The target is a Lon N-terminal domain-containing protein from Spirochaetota.

Target sequence: MDSIRLPLVYLYRKVVFPHCNLAFPVRSKSAARLKQGEKICALPVRGLRDFLPFRARLATIAEVLDVKGEGETAEITVKGVSRARIVKLAGVFSAIVKPVPEEGGAQLERVREELRKKAQELIFLINVDESDKLIHLLNFLVNLHQLTDFISNYFILRLPRRFEVFMETDVEKRAGMLLSTLDVLIDELKNKRGQQGAS

Starting nanobody, numbered sequentially along its chain: DVQLQASGGGSVQAGGSLRLSCVASQNDFTFLLMGWYRQVPGSQRERVALIIAGMIDYAGSVEGRFTISRDNAKNSIYLQMNNLKPEDSAVYYCRALLLGSYWGQGTQVTVSS

Modelled complex:
Amino acid sequence: MDSIRLPLVYLYRKVVFPHCNLAFPVRSKSAARLKQGEKICALPVRGLRDFLPFRARLATIAEVLDVKGEGETAEITVKGVSRARIVKLAGVFSAIVKPVPEEGGAQLERVREELRKKAQELIFLINVDESDKLIHLLNFLVNLHQLTDFISNYFILRLPRRFEVFMETDVEKRAGMLLSTLDVLIDELKNKRGQQGAS
Amino acid sequence: DVQLQASGGGSVQAGGSLRLSCVASQNDFTFLLMGWYRQVPGSQRERVALIIAGMIDYAGSVEGRFTISRDNAKNSIYLQMNNLKPEDSAVYYCRALLLGSYWGQGTQVTVSS
């Protein structure tokens, strides 16, 4: 895999998962340097305590889908393409990166279907009215890479865990992390329903 | 957890326009579902316009007349309602779905003929 030089965008406390869209605000001056269809390197930064942000050189190659807005701020919408490792920073706003291939997972049908079932259960616990639409969308995610990144994007909301699942490039290990996390979330939601029903 | 504040309702004549706003307390705008429902007294609440996993979904009765949009910098979603009809009169609610279902307070929309 050849290295690619890309514009570098720092994402404060946000992660672009592959195959998922993320819209985020930027200053209009910064937006003028980005074009629809252009690839970028989106590097997540967890916070001020990450004054050593270069230990985790995993980022997302993302495609700019849209840049909109007038005035001081613009909104950039991107779609994650793949995980990538930063080979080196080529300045504050530029990096040389190597894509991480999406390997494995095709033979893990049982793990994939277990994960899909847990996600479906979550959807039913949080939303009965629109469950058929959400389950339909979930069923279009036929490979484990897409399914795990979808679940991470929408259900793994606590930042430390989001970073952990993002940083795990082995899709089987990532699926295991998600199965465990979804079990906890399902139990929490069942407890909430029990308490609310009692009142 | 997530608090939603809906606003922008009011009275207009048929054919007029209104813009509803909903501000979410959460900074992370990765809701699985966010959007608008409406309810007329004595009827069940119905879907109006939703963003579901990034895809927009309109009820047939409002498609072409209503537009849902979002502003991530302000943690807000909007419902632009054009060519309003008396049957659009209802209390409008915004909703967000994360790991719970959260509703804003209703805002009344009244369309006179």

Every structure and every effect on binding described here is a computed prediction, with no measurement behind it.

We begin with the replacement Leu98Thr in the binder's CDR3 loop, where the leucine rests against target Leu157. Swapped into the starting design, our first reference, it boosts predicted binding. Thr98 only grazes target Ile126 and Leu157, but in CDR1, binder Phe29 now meets target Leu157 and binder Thr30 meets target Tyr154. Binder Asn72 loses its packing against target Glu75. The smaller side chain may let CDR1 settle closer, and this variant becomes the reference.

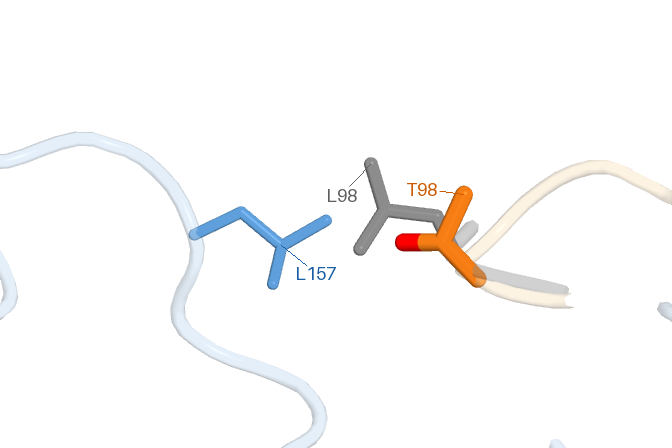
Leu98Thr beside target Leu157, with the old side chain in gray, the new one in orange and the target in blue. Throughout, dashed lines are the polar contacts of just the one model drawn; only those that persist from model to model count as bonds in the text.

Next comes Phe29Tyr + Leu32Ile + Asp57Glu + Leu97Ile. In the reference, Phe29 touches target Leu157, Leu32 lies against target Leu134, Tyr154 and Phe155, Asp57 forms a salt bridge with target Lys133, and Leu97 touches target Ile126. With these replacements, the binder is predicted to bind more tightly. Tyr29 moves to target Leu22, Ile32 trades target Phe155 for Phe150, and Glu57 keeps the salt bridge. Ile97 meets target Glu130, which also gains a salt bridge from binder Arg47. Branching near the backbone may help the isoleucines fit the target's helices, though no replacement can be credited alone. All four carry forward into the new reference.

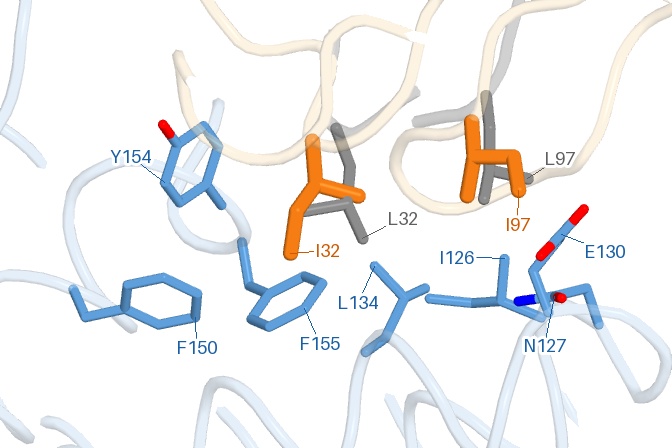
Leu32Ile and Leu97Ile among target Ile126, Glu130, Leu134, Phe150, Tyr154 and Phe155.

Thr30Ile removes a hydroxyl from a CDR1 residue that now leans on target Leu157. The computed affinity, set against the reference, comes out about even. Ile30 lies against target Tyr154 instead, and binder Arg70 loses its backbone hydrogen bond to target Lys68. One nonpolar contact seems to substitute for another, and the reference keeps threonine.

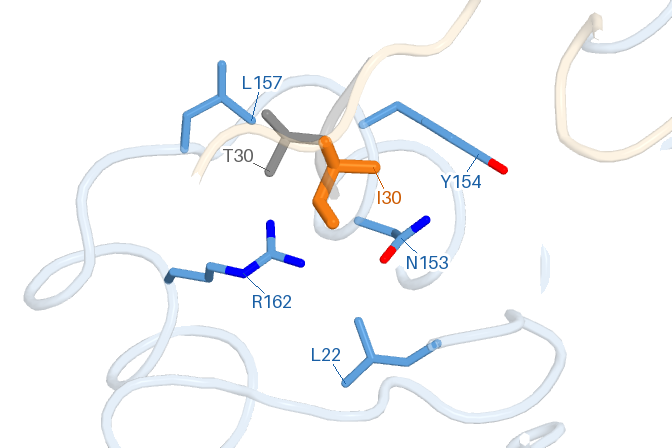
Thr30Ile with target Leu22, Asn153, Tyr154, Leu157 and Arg162.

Now consider Tyr29Phe + Thr30Phe + Leu33Asp + Thr98Lys. The first three original residues touch target Leu22, Leu157 and Glu130, respectively, while Thr98 skims target Ile126, Tyr154 and Leu157. Introduced into the reference, the set severely impairs predicted binding. No reliable complex emerges, so there are no new contacts to inspect. Repulsion between binder Asp33 and target Glu130 is one plausible contributor.

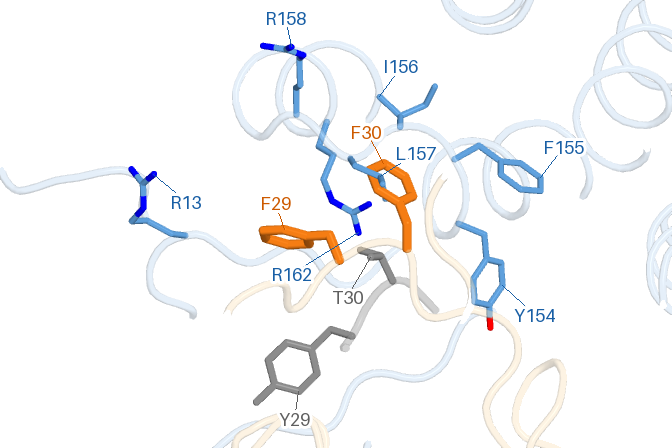
Thr30Phe and Tyr29Phe laid onto the reference pose, near target Tyr154, Leu157, Arg158 and Arg162.

In Thr30Trp + Phe31Met + Ala53Met + Arg95Trp, all three CDR loops change. Thr30 touches target Leu157, Phe31 brushes target Tyr154, Ala53 sits against target Phe150 and Tyr154, and Arg95 forms salt bridges with target Asp129 and Glu130. This binder is expected to bind far less tightly, and its placement is uncertain. Tryptophan cannot supply arginine's charge, and methionine may crowd the space alanine fills, but these effects cannot be separated.

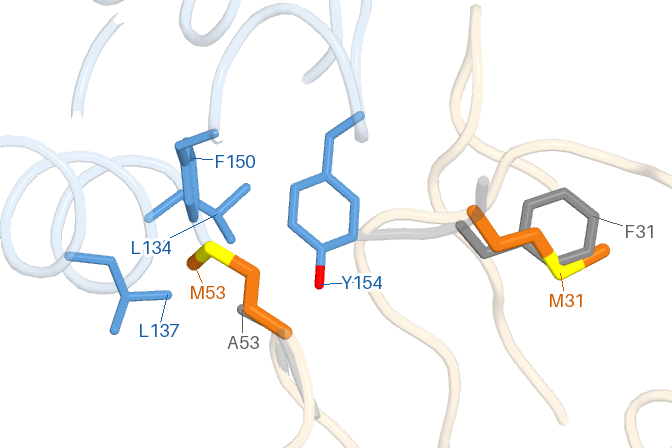
Ala53Met and Phe31Met laid onto the reference pose, with target Leu134, Leu137, Phe150 and Tyr154.

Tyr29Phe + Ile32Leu + Ile52Ala + Thr98Gly alters the binder's contacts with target Leu22, the patch around Phe150, and Lys133, along with the lightly engaged position 98. Its predicted affinity falls far behind that of the reference, and no trustworthy binding geometry is found. Shortening Ile52 may remove useful packing against target Lys133, while glycine may make CDR3 too flexible.

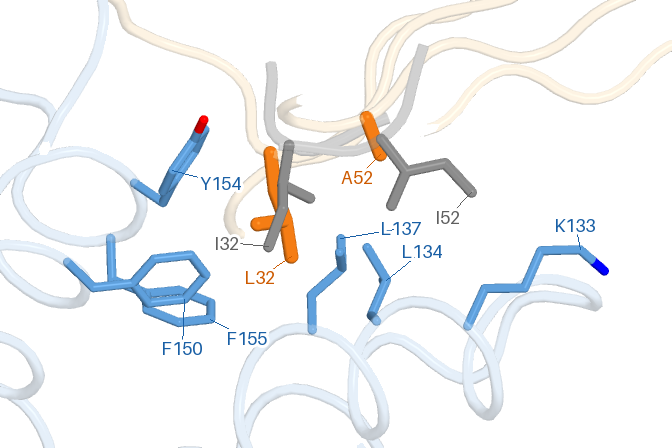
Ile32Leu and Ile52Ala with target Lys133, Leu134, Leu137, Phe150, Tyr154 and Phe155.

Take Thr30Ala + Ile32Leu + Thr98Ser + Leu99Met. Thr30 and, faintly, Thr98 touch target Leu157; Ile32 sits against target Leu134, Phe150 and Tyr154; and Leu99 nestles among target Leu122, Phe155, Leu157 and Leu185. Together the replacements sharply weaken modelled binding. Yet Met99 extends its reach to target Ile126 and Leu189, Leu32 adds target Phe155, and Ala30 shifts to target Asn153 and Tyr154. Binder Ile97 does leave target Glu130, but the contacts hardly explain so large a drop. Touching more residues need not mean fitting better.

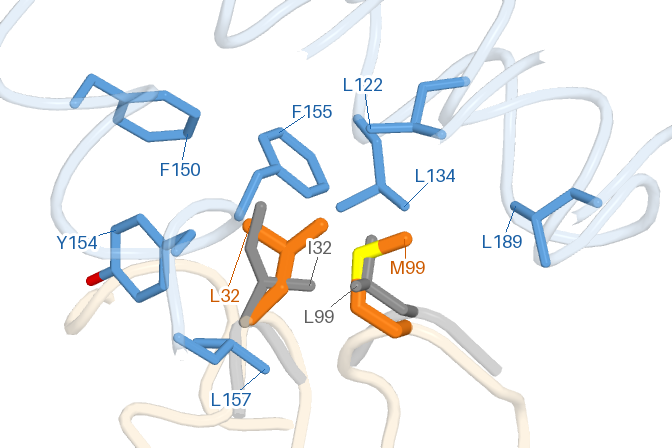
Leu99Met and Ile32Leu with target Leu122, Leu134, Phe150, Tyr154, Phe155, Leu157 and Leu189.

Met55Lys puts a positive charge in CDR2, where methionine has only a glancing contact with target Leu137. With it, the modelled binder appears to bind about as tightly as before. Lys55 finds no lasting partner, which suggests that this side chain contributes little to the interface. The reference is unchanged.

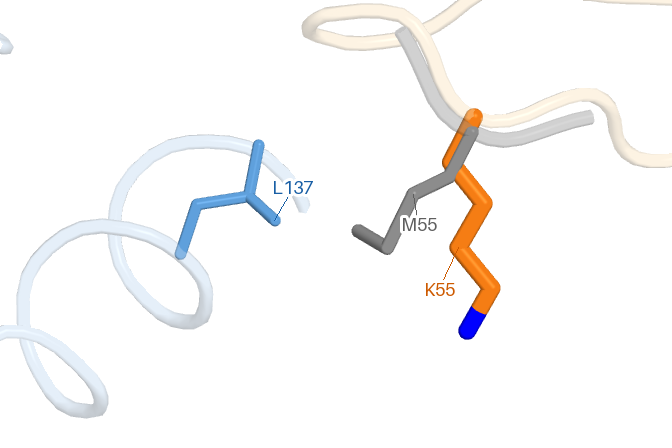
Met55Lys beside target Leu137.

Phe31Tyr adds a hydroxyl to a CDR1 ring that just reaches target Tyr154. Against the reference, the predicted affinity comes out behind. Tyr31 makes the same faint contact, but elsewhere binder Arg95 loses its salt bridge to target Asp129, and binder Arg47 and Ile97 stop packing against target Glu130. New contacts with target Leu137 and Val128 apparently do not compensate. The cost may be indirect, through a shift in how the binder sits.

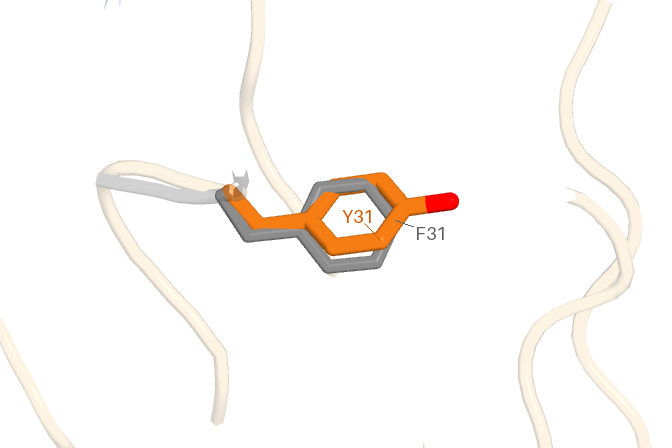
Phe31Tyr, with no target residue close enough to be drawn.

Gly54Asp adds an acidic side chain in CDR2, where glycine lightly touches target Asn21 and Tyr154. Placed in the reference, it leaves predicted binding essentially unaltered. Asp54 packs against target Asn21 and hydrogen bonds to it, while the backbone bond between binder Arg70 and target Lys68 disappears. A new hydrogen bond often does little more than replace one with water, which may apply here. Glycine stays.

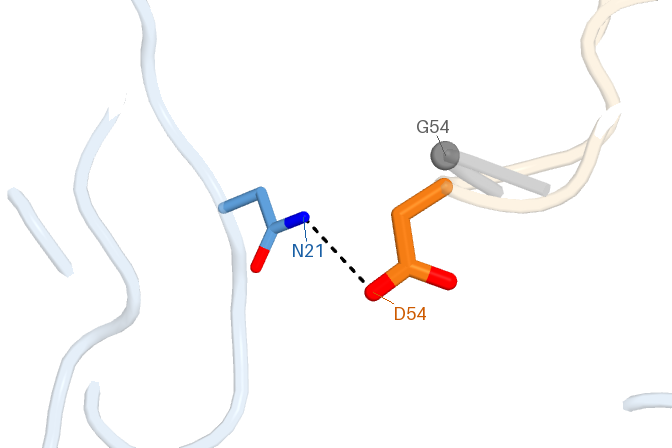
Gly54Asp beside target Asn21.

Turn to Tyr29Trp + Thr30Gln + Gly54Asn + Glu57Leu. Tyr29 and Thr30 rest on target Leu22 and Leu157, Gly54 lies by target Asn21, and Glu57 pairs with target Lys133. The resulting binder is predicted to hold the target much more weakly, and cannot be positioned with confidence. Leucine necessarily gives up the salt bridge, and the larger CDR1 residues may also be hard to accommodate.

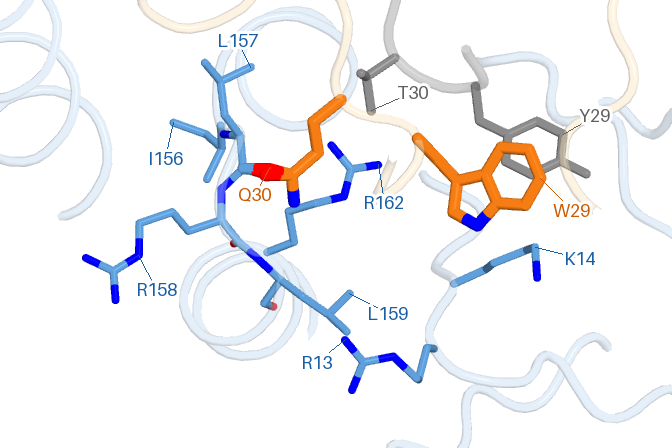
Thr30Gln and Tyr29Trp near target Arg13, Lys14, Leu157, Arg158 and Arg162.

In Tyr29Leu + Leu50Asn + Gly100Asn + Ser101Leu, only Tyr29 starts with a firm contact, on target Leu22. Leu50 grazes target Glu130, and Gly100 and Ser101 graze target Ile126. The computed affinity ends up far below that of the reference. Asn100 gains a hydrogen bond to target Lys192, but Leu29 leaves target Leu22, Leu101 has no stable partner, and binder Arg47 loses its packing and salt bridge with target Glu130. Those losses probably outweigh the gain.

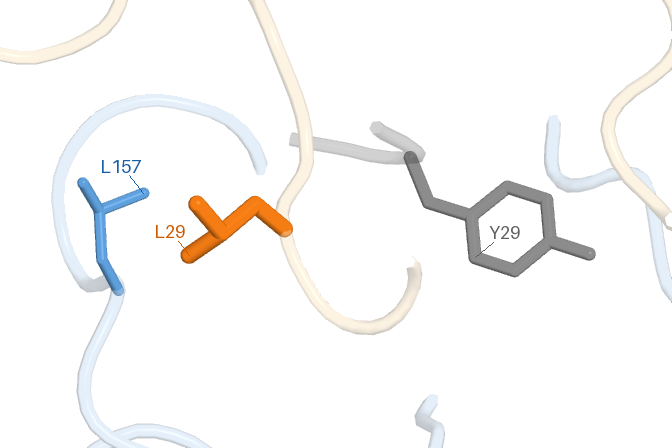
Tyr29Leu beside target Leu157, with the reference binder laid onto the variant's pose.

Phe31Tyr + Gly54Ser + Arg95Phe + Ser101Tyr replaces the arginine paired with target Asp129 and Glu130, plus residues in light contact with target Tyr154, Asn21, Ile126 and Asn127. Built into the reference, the combination greatly reduces predicted binding and yields no dependable structure of the complex. Losing the charge at position 95 is a reasonable suspect, although Phe31Tyr is already unfavorable by itself.

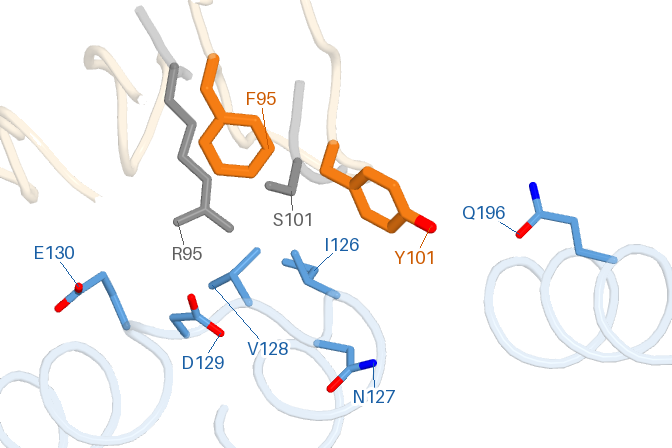
Ser101Tyr and Arg95Phe with target Ile126, Asn127, Val128, Asp129, Glu130 and Gln196.

Next is Phe31Arg + Gly54Glu + Ile97Thr + Gly100Asp. Ile97 rests against target Glu130, whereas Phe31, Gly54 and Gly100 only brush the target, near Tyr154, Asn21 and Ile126. With this set, the binder is expected to bind less tightly. Glu54 packs against target Cys20 and Asn21, hydrogen bonds to the latter's backbone, and forms a salt bridge with target Lys79. Asp100 pairs with target Lys192, and Thr97 moves to target Ile126 and Asn127, hydrogen bonding to the asparagine. However, binder Leu99 loses target Phe155. The new polar contacts may not repay the lost packing and the cost of stripping water from charged groups.

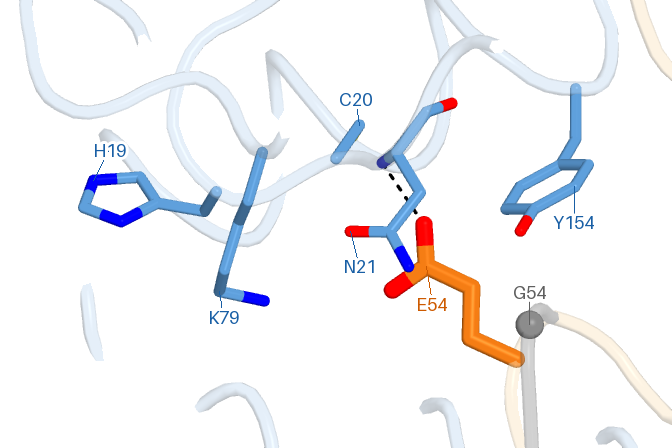
Gly54Glu with target His19, Cys20, Asn21, Lys79 and Tyr154.

Ile32Phe places an aromatic ring where isoleucine meets target Leu134, Phe150 and Tyr154. The variant's predicted affinity trails the reference by a wide margin. Phe32 touches target Phe155 in place of Phe150, and binder Arg47 and Ile52 lose their packing against target Glu130 and Lys133, respectively. The patch is hydrophobic, but a ring seems to be the wrong shape for it, disturbing neighboring contacts.

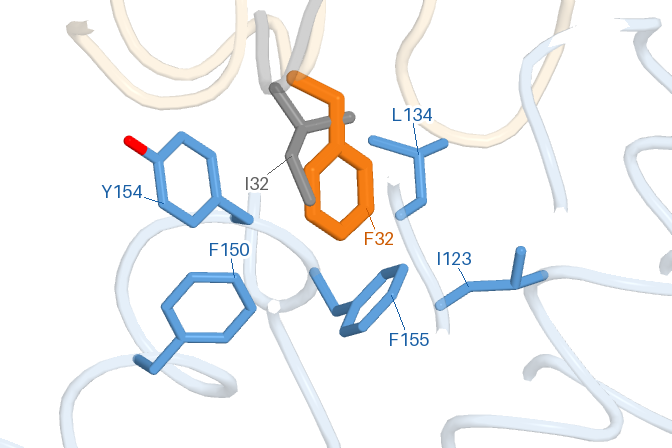
Ile32Phe among target Ile123, Leu134, Phe150, Tyr154 and Phe155.

Ile97Asn exchanges the hydrocarbon lying against target Glu130 for an amide of similar size. In the reference background, it strongly impairs computed binding. Asn97 moves to target Val128, binder Tyr37 switches its hydrogen bond from target Glu130 to Asp129, and binder Ile32 and Leu33 lose target Phe150 and Glu130, respectively. A nonpolar side chain here probably helps keep the surrounding interface aligned.

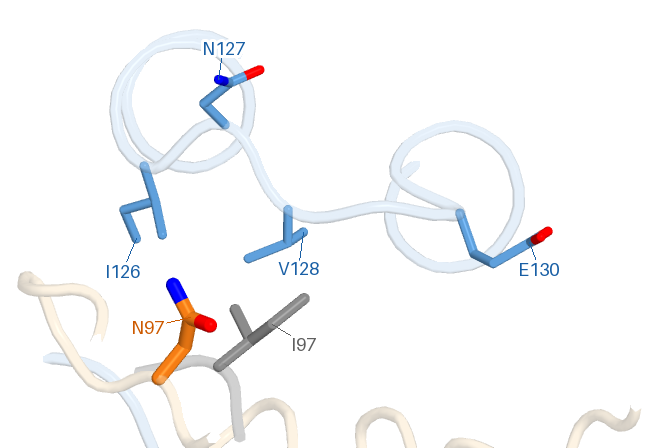
Ile97Asn with target Ile126, Asn127, Val128 and Glu130.

Ile32Tyr brings a hydroxyl-bearing ring to the isoleucine's site on target Leu134, Phe150 and Tyr154. With it, the binder is predicted to bind far less tightly. Like phenylalanine, Tyr32 exchanges target Phe150 for Phe155. Binder Leu99 meanwhile loses target Phe155, and binder Ile97 loses target Glu130. Both aromatic replacements, each made alone, point to limited room at this position.

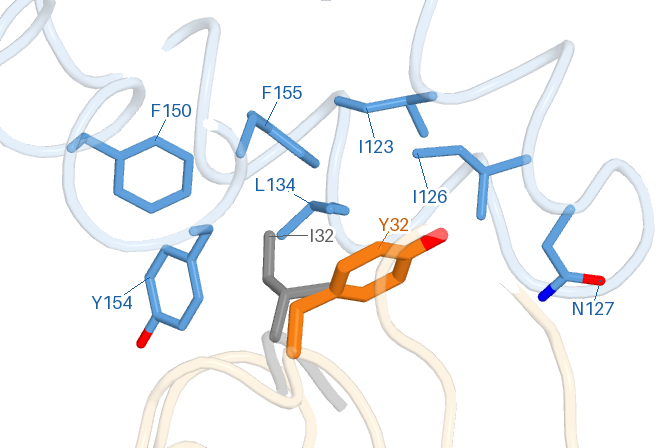
Ile32Tyr among target Ile123, Ile126, Asn127, Leu134, Phe150, Tyr154 and Phe155.

Consider Tyr29Phe + Phe31Leu + Ile97His + Leu99Pro. Tyr29 touches target Leu22, Phe31 skims target Tyr154, Ile97 meets target Glu130, and Leu99 occupies the hydrophobic patch around target Phe155 and Leu185. The modelled affinity comes out far behind the reference, and the binding arrangement is unresolved. Proline restricts the backbone and lacks leucine's reach, and histidine makes position 97 more polar, so either could contribute.

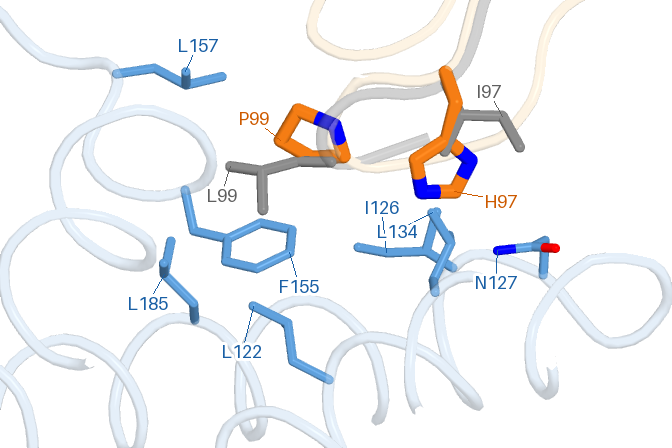
Leu99Pro and Ile97His laid onto the reference pose, near target Leu122, Ile126, Asn127, Phe155, Leu157 and Leu185.

The best design overall is therefore the reference carrying Phe29Tyr + Leu32Ile + Asp57Glu + Leu97Ile + Leu98Thr. It is predicted to bind far better than the starting nanobody, and its interface is modelled with confidence.

Final sequence: DVQLQASGGGSVQAGGSLRLSCVASQNDYTFILMGWYRQVPGSQRERVALIIAGMIEYAGSVEGRFTISRDNAKNSIYLQMNNLKPEDSAVYYCRAITLGSYWGQGTQVTVSS

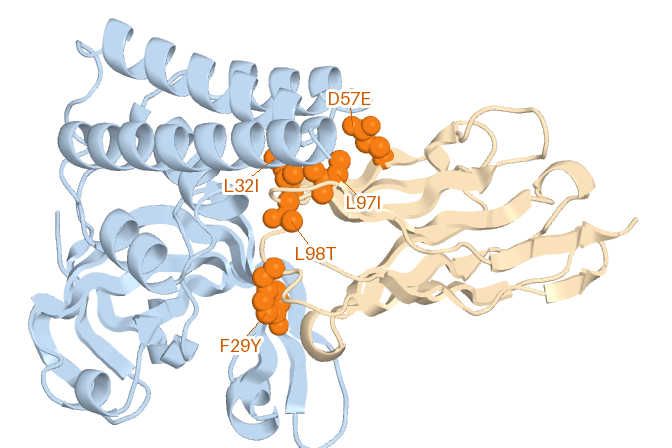
The whole final complex, with the target in pale blue, the binder in pale orange and the side chains that differ from the start as orange spheres.

For this target, the predictions favor modestly sized aliphatic side chains on the hydrophobic patches. Binder Ile32 fits against target Leu134, Phe150 and Tyr154, with the small Ala53 alongside, and binder Leu99 covers target Leu122, Phe155, Leu157 and Leu185. Threonine is preferred to leucine at binder position 98, while binder Tyr29 and Thr30 rest on target Leu22 and Leu157.

They also favor complementary charges nearby: binder Arg95 for target Asp129 and Glu130, binder Arg47 for target Glu130, and an acidic residue at binder position 57 for target Lys133. None of these charges is tested alone, so their individual worth is inferred. Target Glu130 is further held by a hydrogen bond from binder Tyr37 and by packing from binder Leu33 and Ile97, the last of which is best kept nonpolar.

The clearest things to avoid in the binder are an aromatic ring at position 32, asparagine at 97 and, less severely, tyrosine at 31. Isoleucine at 30, aspartate at 54 and lysine at 55 are each tolerated without evident benefit. Throughout, the predictions favor preserving the fit of the central side chains over collecting extra contacts at the edges.